A tryptophan in a loop marked one edge of the binding site on the target, a nucleotidyltransferase domain-containing protein from Chloroflexota. The site continued across strands and helices bearing both acidic and basic side chains. All structures and binding effects described here came from computation, and none was measured.

Target sequence: MEHLQPNERLAVSRFVELLRRYYPERVQQTILFGSKARGDSRPWSDIDILIVVDRDDWRLSHAISDLAADVSLEYDVQIGPRVIGRERWERMKQRSFGLYRNVATEGIPLTQ

The starting design was a 70-residue minibinder: DDARRERRGEIARAIVKRFMRPILERARRKVRAAGRSNRRAYRGFRRIFRAVHAITNYLLRIIDEIFDDQ

Predicted complex (target, then binder):
Amino acid sequence: MEHLQPNERLAVSRFVELLRRYYPERVQQTILFGSKARGDSRPWSDIDILIVVDRDDWRLSHAISDLAADVSLEYDVQIGPRVIGRERWERMKQRSFGLYRNVATEGIPLTQ
Amino acid sequence: DDARRERRGEIARAIVKRFMRPILERARRKVRAAGRSNRRAYRGFRRIFRAVHAITNYLLRIIDEIFDDQ
């Protein structure tokens, strides 16, 4: 979180607020990961956010992407949403996928 | 070995993101120039945003399967 510029923090807060408002039952985890979480980002780096949802659903994924687009445009940032169903996320844990390891090591939870 | 494979996966993922990022930067700049209240431009941005991230996430998933799935 210390690695986000003030405008980026506002954007992330807004995005999390919208997810909680519109999809409180579908979104189970929201986690900042990648270079912004590590602190080795460049000014142009994406704000990578993992959104774990109850199940894979392409319509929900599109809706979450639209929210990320809206916030990215409003705050002039680039949010990179990664939407993954709970069961697929658990399987990635079991198979030790790189994305899972990176999020487990350096991820910053955005929801309580 | 596993460490080398993991590093190659990280590099491959970084390359994908580096290619895709300018597309969204240009699209965002175009909508901001047209005015964010311009409904047609705004809808175009959402479409590009969806497409770029769908392609990016698809490629990242393939890379995960090649370099991480053991």

Two binder helices faced the target. A script chose the mutations, and each variant was made from and compared with the best design so far, called the parent.

## Variant 1: position 50

Arginine 50, in the binder's second helix, was changed to asparagine. It had packed against target His62 and formed a salt bridge with Asp66. Versus the parent, the variant was predicted to bind equally well, and the parent was kept. Asn50 still touched target His62 and hydrogen-bonded to Ser65 and Asp66, which probably compensated for the lost charge pair.

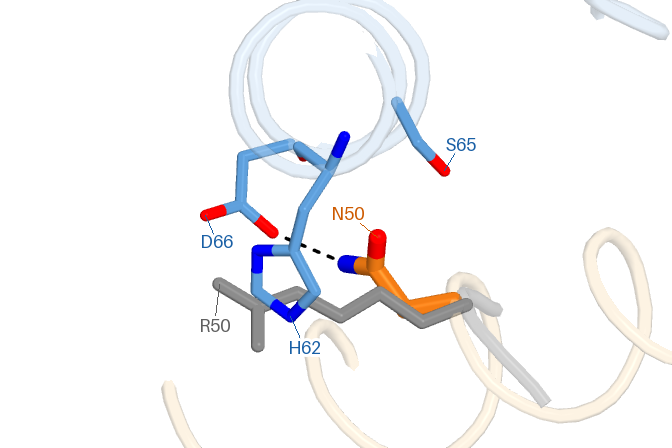
Arginine 50 to asparagine, with the old side chain in gray, the new one in orange and target His62, Ser65 and Asp66 in blue. The close-ups each come from a single predicted structure, whose polar contacts are dashed; the text goes by what most predictions agree on, which may be fewer bonds.

## Variant 2: position 24

Leucine 24, a first-helix residue resting against target Gln78, became methionine. Predicted binding was equivalent to the parent's, so the mutation was not retained. Met24 made the same contact, as might be expected of a similarly sized nonpolar side chain.

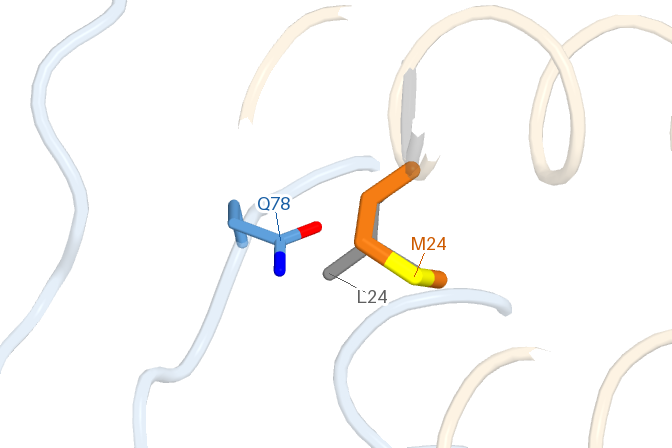
Leucine 24 to methionine, with target Gln78.

## Variant 3: positions 21 and 31

This variant changed arginine 21 to phenylalanine and valine 31 to lysine, both in the first helix. Arg21 had lain against target Trp44, and Val31 against Leu73. Predicted engagement of the target waned, and the pair was dropped. Phe21 met target Asp46 instead of Trp44, while Lys31 stayed on Leu73. An arginine can stack favorably on a tryptophan ring, so losing that contact may have mattered, but neither mutation was tried alone.

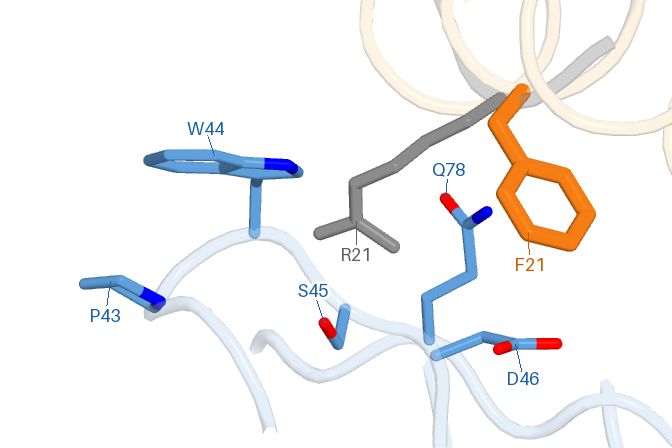
Arginine 21 to phenylalanine, with target residues including Trp44, Asp46 and Gln78.

## Variant 4: positions 46 and 50

Arginine 46 to histidine was combined with arginine 50 to asparagine. Both second-helix arginines had formed salt bridges with target Asp66, and Arg46 also with Asp70. This variant was predicted to bind far more loosely and was discarded. The binder adopted a different pose, with His46 near target Ala68, Ala69, Ser72, Gln78 and Ile79, and Asn50 hardly in contact. Because Asn50 alone had been tolerated, the acidic patch may have needed at least one arginine, although a problem with His46 itself could not be excluded.

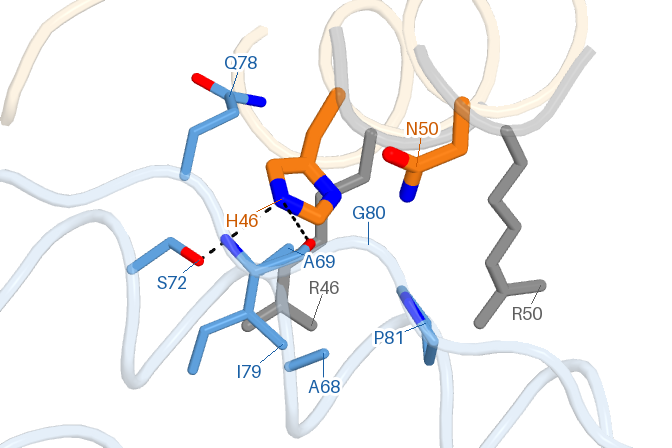
Arginine 46 to histidine and arginine 50 to asparagine, with the old binder laid onto the new pose and target residues including Ala69, Ser72, Gln78 and Ile79.

## Variant 5: position 28

Arginine 28, in the first helix, became alanine. It had touched target Leu73, paired with Asp76, and hydrogen-bonded to Gln78 and the Val77 backbone. Versus the parent, the variant was predicted to bind about as well, and the parent stayed. Ala28 only grazed target Leu73. The contacts did not explain why so much could be removed at so little cost.

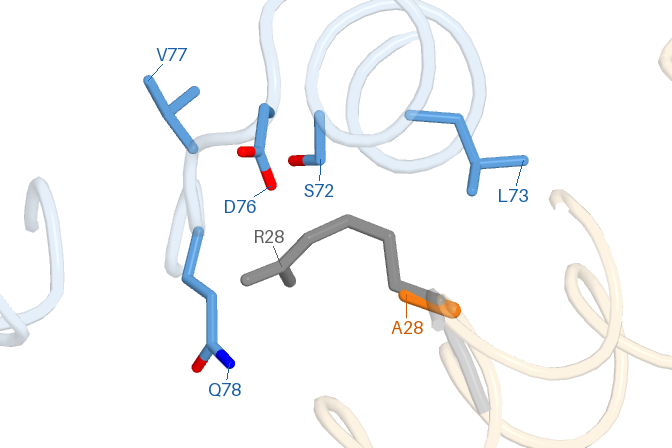
Arginine 28 to alanine, with target Ser72, Leu73, Asp76, Val77 and Gln78.

## Variant 6: position 61

Arginine 61, in the second helix, became leucine. It had pressed against the like-charged target Arg88. Modelled binding came out equivalent to the parent's, and the mutation was set aside. Leu61 packed against target Met92, but binder Asp69 lost contact with Phe97, so small gains and losses may have cancelled.

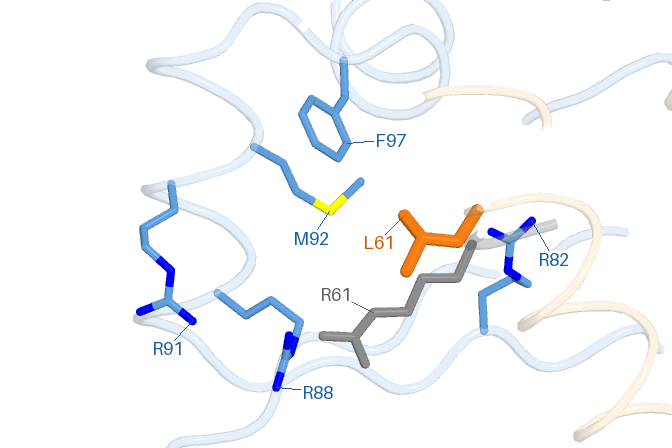
Leucine in place of arginine 61, with target residues including Arg88 and Met92.

## Variant 7: position 49

Phenylalanine 49 to isoleucine altered a second-helix residue that had covered target Ser65, Ala68, Ala69 and Pro81. Predicted engagement was essentially unchanged, and Phe49 was kept. The binder shifted, bringing Ile49 against target Leu73. The smaller hydrophobic side chain apparently found an adequate alternative partner.

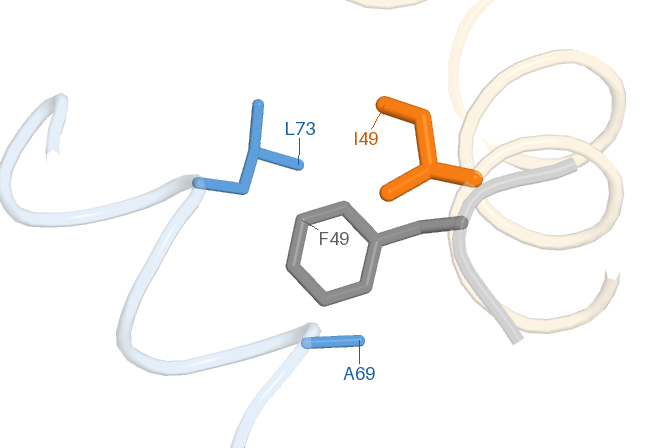
Phenylalanine 49 to isoleucine, with the old binder laid onto the new pose and target Ala69 and Leu73.

## Variant 8: position 69

Aspartate 69, at the end of the second helix, became glutamate. It had paired with target Arg95 and touched Phe97. The variant was expected to bind much like the parent, which it did not replace. Glu69 lost the Phe97 contact but preserved the salt bridge, suggesting that either acid length would serve.

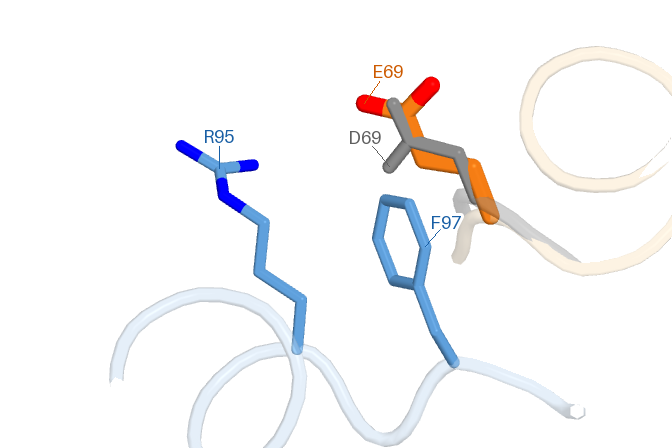
Aspartate 69 to glutamate, with target Arg95 and Phe97.

## Variant 9: position 45

Phenylalanine 45, in the second helix, was changed to histidine. Its ring had rested on target Ala69 and Leu73. Versus the parent, this variant was predicted to bind better, and it became the new parent. His45 made no steady contact with the target. The binder shifted, and its Glu6 gained a contact with target Gly98. Removing the phenylalanine may have allowed a better overall fit, though the contacts gave no clear explanation.

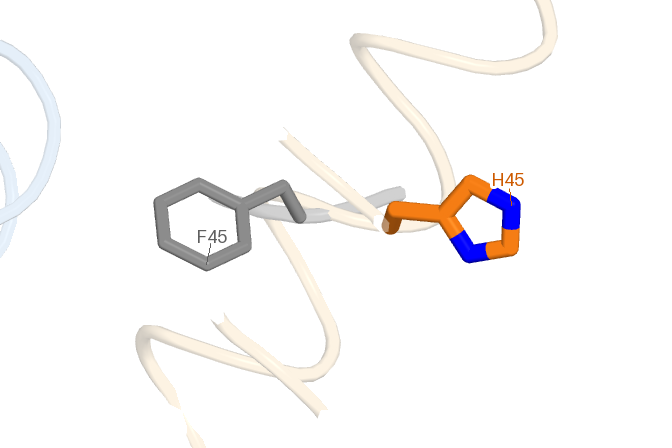
Phenylalanine 45 to histidine, with the old binder laid onto the new pose and no target residue close enough to be drawn.

## Variant 10: positions 17 and 61

Lysine 17 to phenylalanine, in the first helix, was paired with arginine 61 to aspartate. Lys17 had formed a salt bridge with target Asp48, near Arg82. In this parent, Arg61 had bridged to target Asp56 and hydrogen-bonded to Ser61, close to Arg88. Predicted binding was weaker, and neither mutation was kept. In a shifted pose, Phe17 had no steady partner, Asp61 paired with target Arg82, and binder Glu6 lost target Arg101. The new salt bridge seemingly did not offset the losses, which could not be assigned to either mutation.

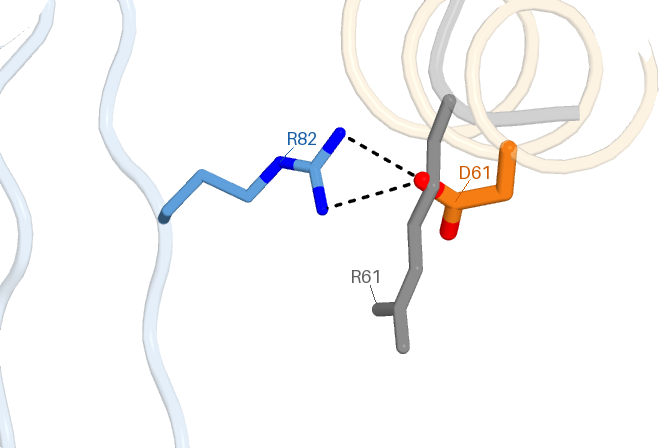
Arginine 61 to aspartate, with the old binder laid onto the new pose and target Arg82.

## Variant 11: positions 6 and 17

Glutamate 6 to glutamine accompanied lysine 17 to phenylalanine. Glu6, early in the first helix, had touched target Gly98 and paired with Arg101, while Lys17 had paired with Asp48. Computed engagement held roughly steady, and the parent remained. The pose shifted, leaving Gln6 without a steady contact and Phe17 against target Trp44, Ser45 and Asp46. Packing on that loop may have made up for the missing salt bridges.

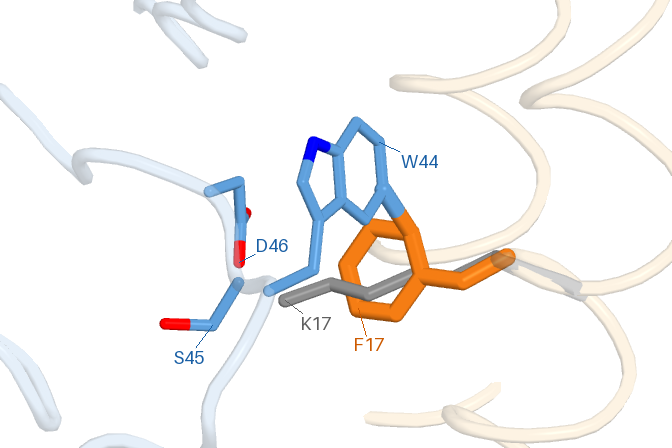
Lysine 17 to phenylalanine, with the old binder laid onto the new pose and target Trp44, Ser45 and Asp46.

## Variant 12: position 50

Arginine 50 became glycine. In this parent it had packed against target Asp66 and formed a salt bridge with Asp70. The variant was predicted to bind far more loosely and was dropped. Gly50 merely brushed target Ala69, and binder His53 lost its hydrogen bond to the target Ser65 backbone. Unlike the asparagine tolerated in the starting design, glycine offered the acidic patch no polar side chain, and it may also have destabilized the helix.

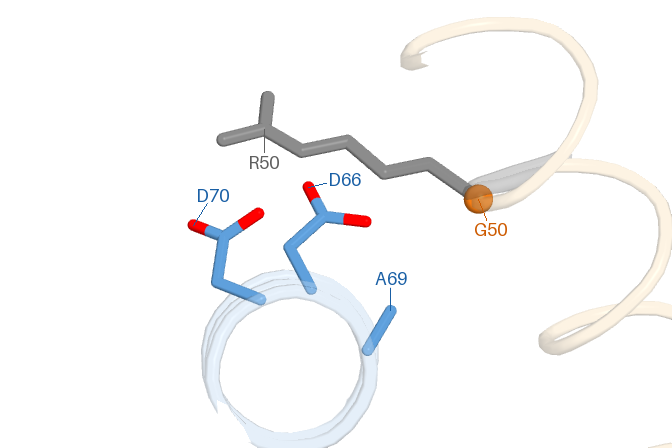
Arginine 50 to glycine, with target Asp66, Ala69 and Asp70.

## Variant 13: position 61

Arginine 61 to glutamine replaced the partner of target Asp56 and Ser61, a charge that had also sat near Arg88. Versus the parent, the variant was predicted to bind equally well, and it was not adopted. Gln61 made only glancing contact with target Val83 and Arg88, while binder Glu65 gained a salt bridge to Arg88. The lost attraction was plausibly balanced by this pairing and by relief of repulsion.

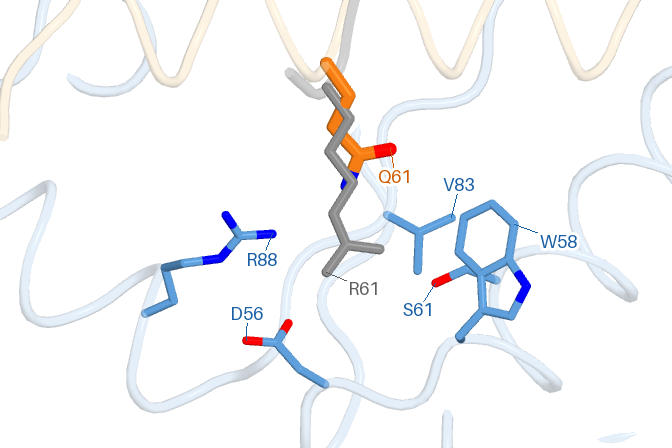
Arginine 61 to glutamine, with target residues including Asp56, Ser61, Val83 and Arg88.

## Variant 14: positions 21 and 31

Arginine 21 became tyrosine and valine 31 became leucine. The old residues had contacted target Trp44 and Leu73, respectively. Predicted binding was far weaker than the parent's, and both mutations were discarded. Tyr21 hydrogen-bonded to target Asp46 and touched Gln78, Leu31 remained on Leu73, and binder Glu6 lost Gly98 and Arg101. As in variant 3, an aromatic residue at 21 had left the tryptophan. That was a plausible cause, but position 31 had changed both times too.

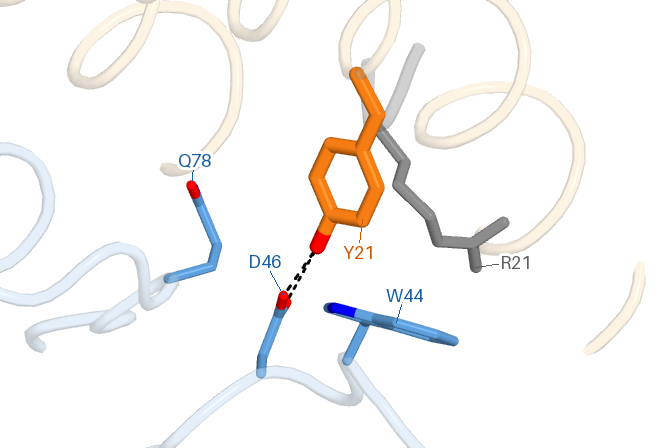
Arginine 21 to tyrosine, with target Trp44, Asp46 and Gln78.

## Variant 15: positions 14 and 56

Alanine 14 to arginine, in the first helix, came with threonine 56 to lysine, in the second. Neither old residue had steadily contacted the target. Predicted engagement intensified, and this variant became the parent. Lys56 formed a salt bridge with target Asp46, as did binder Lys17, while Arg14 made no steady contact. Added positive charge beside this acidic loop probably helped, although the two mutations were never separated.

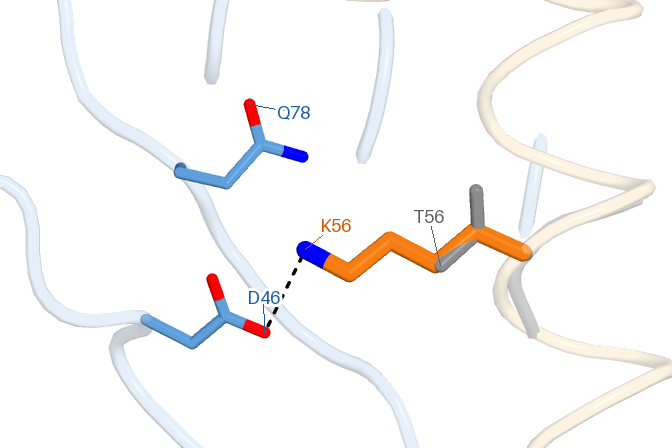
Threonine 56 to lysine, with target Asp46 and Gln78.

## Variant 16: position 61

Arginine 61 to aspartate was tried by itself. Arg61 had paired with target Asp56 while lying near Arg88. The variant was predicted to bind far more loosely, so Arg61 stayed. Asp61 again paired with target Arg82 in a shifted pose, and binder Lys17 no longer packed against Asp46. Since leucine and glutamine had been tolerated in earlier parents, the negative charge was the likely problem, perhaps repelled by target Asp56 and drawing the binder out of position.

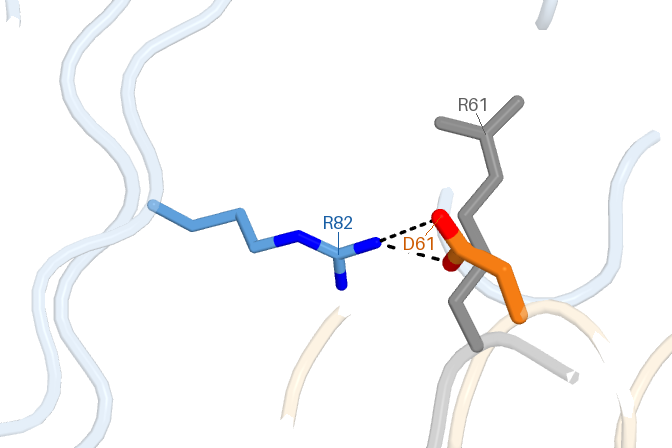
Arginine 61 to aspartate, shown with target Arg82 and the old binder laid onto the new pose.

## Variant 17: position 6

Glutamate 6 to glutamine was tried alone. Glu6 had touched target Gly98 and formed a salt bridge with Arg101. Versus the parent, the variant was predicted to bind about equally, and it was not carried forward. Gln6 still touched Gly98 and hydrogen-bonded to Arg101, suggesting that the charge was dispensable.

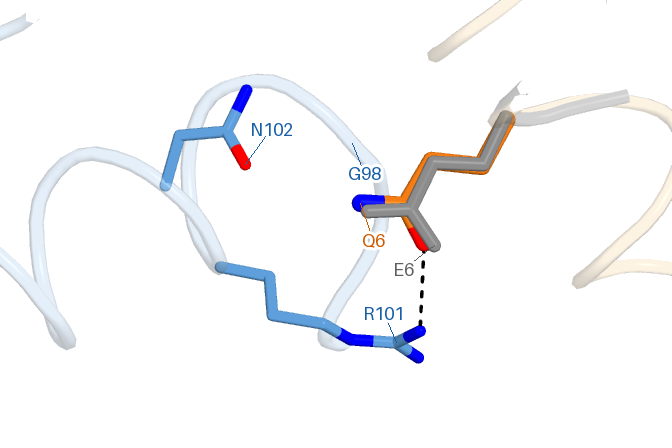
Glutamate 6 to glutamine, with target Gly98, Arg101 and Asn102.

## Variant 18: positions 17 and 69

Lysine 17 to phenylalanine was combined with aspartate 69 to proline. Lys17 had paired with target Asp46 and Asp48. Asp69 had paired with target Arg88 and made a backbone hydrogen bond to Arg95. Modelled binding was far weaker, and the parent was retained. Phe17 scarcely reached target Asp46, Pro69 lay against Met92, Arg95 and Phe97, and binder Arg28 lost hydrogen bonds. Both mutations removed salt bridges, and proline may have distorted the helix end, but their shares of the loss were unknown.

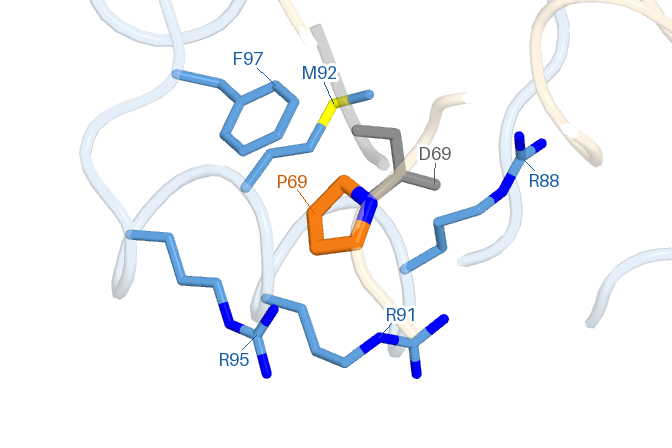
Aspartate 69 to proline, with target Arg88, Arg91, Met92, Arg95 and Phe97.

## Variant 19: positions 17 and 28

Lysine 17 to phenylalanine was paired with arginine 28 to alanine. Lys17 had bridged to target Asp46 and Asp48, and Arg28 had contacted Ser72, Leu73, Asp76, Val77 and Gln78. Predicted engagement waned, and the pair was dropped. The binder shifted, with Phe17 against target Trp44 and Asp46 and Ala28 hardly reaching Leu73. Each mutation had been tolerated in an earlier background, so either their losses added up or this parent depended more on these residues.

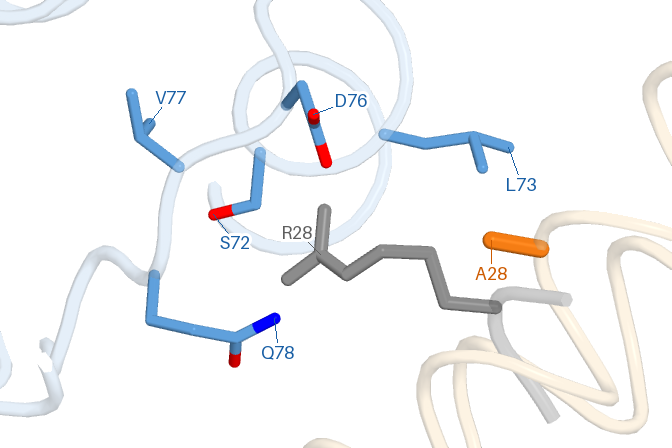
Arginine 28 to alanine, with the old binder laid onto the new pose and target Ser72, Leu73, Asp76, Val77 and Gln78.

## The resulting design

The best design was variant 15, which carried phenylalanine 45 to histidine, alanine 14 to arginine and threonine 56 to lysine. It was predicted to bind far better than the starting design, with a confidently modelled interface.

Final sequence: DDARRERRGEIARRIVKRFMRPILERARRKVRAAGRSNRRAYRGHRRIFRAVHAIKNYLLRIIDEIFDDQ

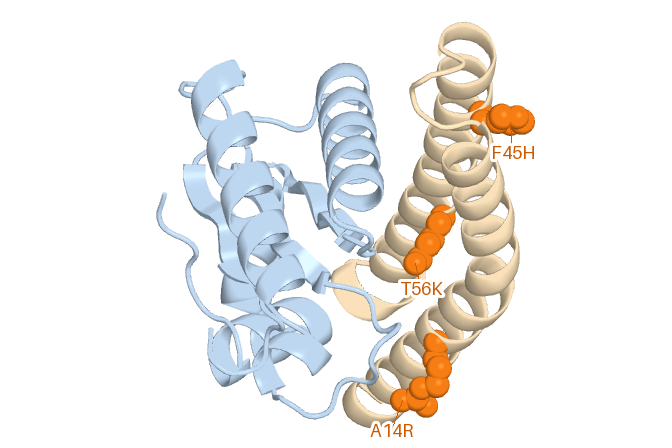
The final complex, with the target in pale blue, the binder in pale orange and side chains that differ from the start as orange spheres.

## What the predictions favored

The predictions favored positive side chains facing the target's acidic residues: binder Lys17 and Lys56 at Asp46, Lys17 also at Asp48, Arg50 at Asp66 and Asp70, and Arg28 and Arg32 at Asp76. They also favored keeping binder Arg21 on target Trp44 together with Val31 on Leu73. Position 49 accepted either hydrophobic residue tried, while position 45 did better with histidine than phenylalanine. Binder His53 and Asn57, around target Ser65 and Pro81, and binder Asp64, at target Arg82, completed the interface but were never varied.

Binder position 6 accepted glutamate or glutamine, position 69 either acid, and position 61 a positive or neutral residue. The predictions disfavored aspartate at 61 and glycine at 50. They also disfavored replacing Arg46 and Arg50 together, aromatic residues at 21 alongside changes at 31, and phenylalanine at 17 combined with proline at 69 or alanine at 28.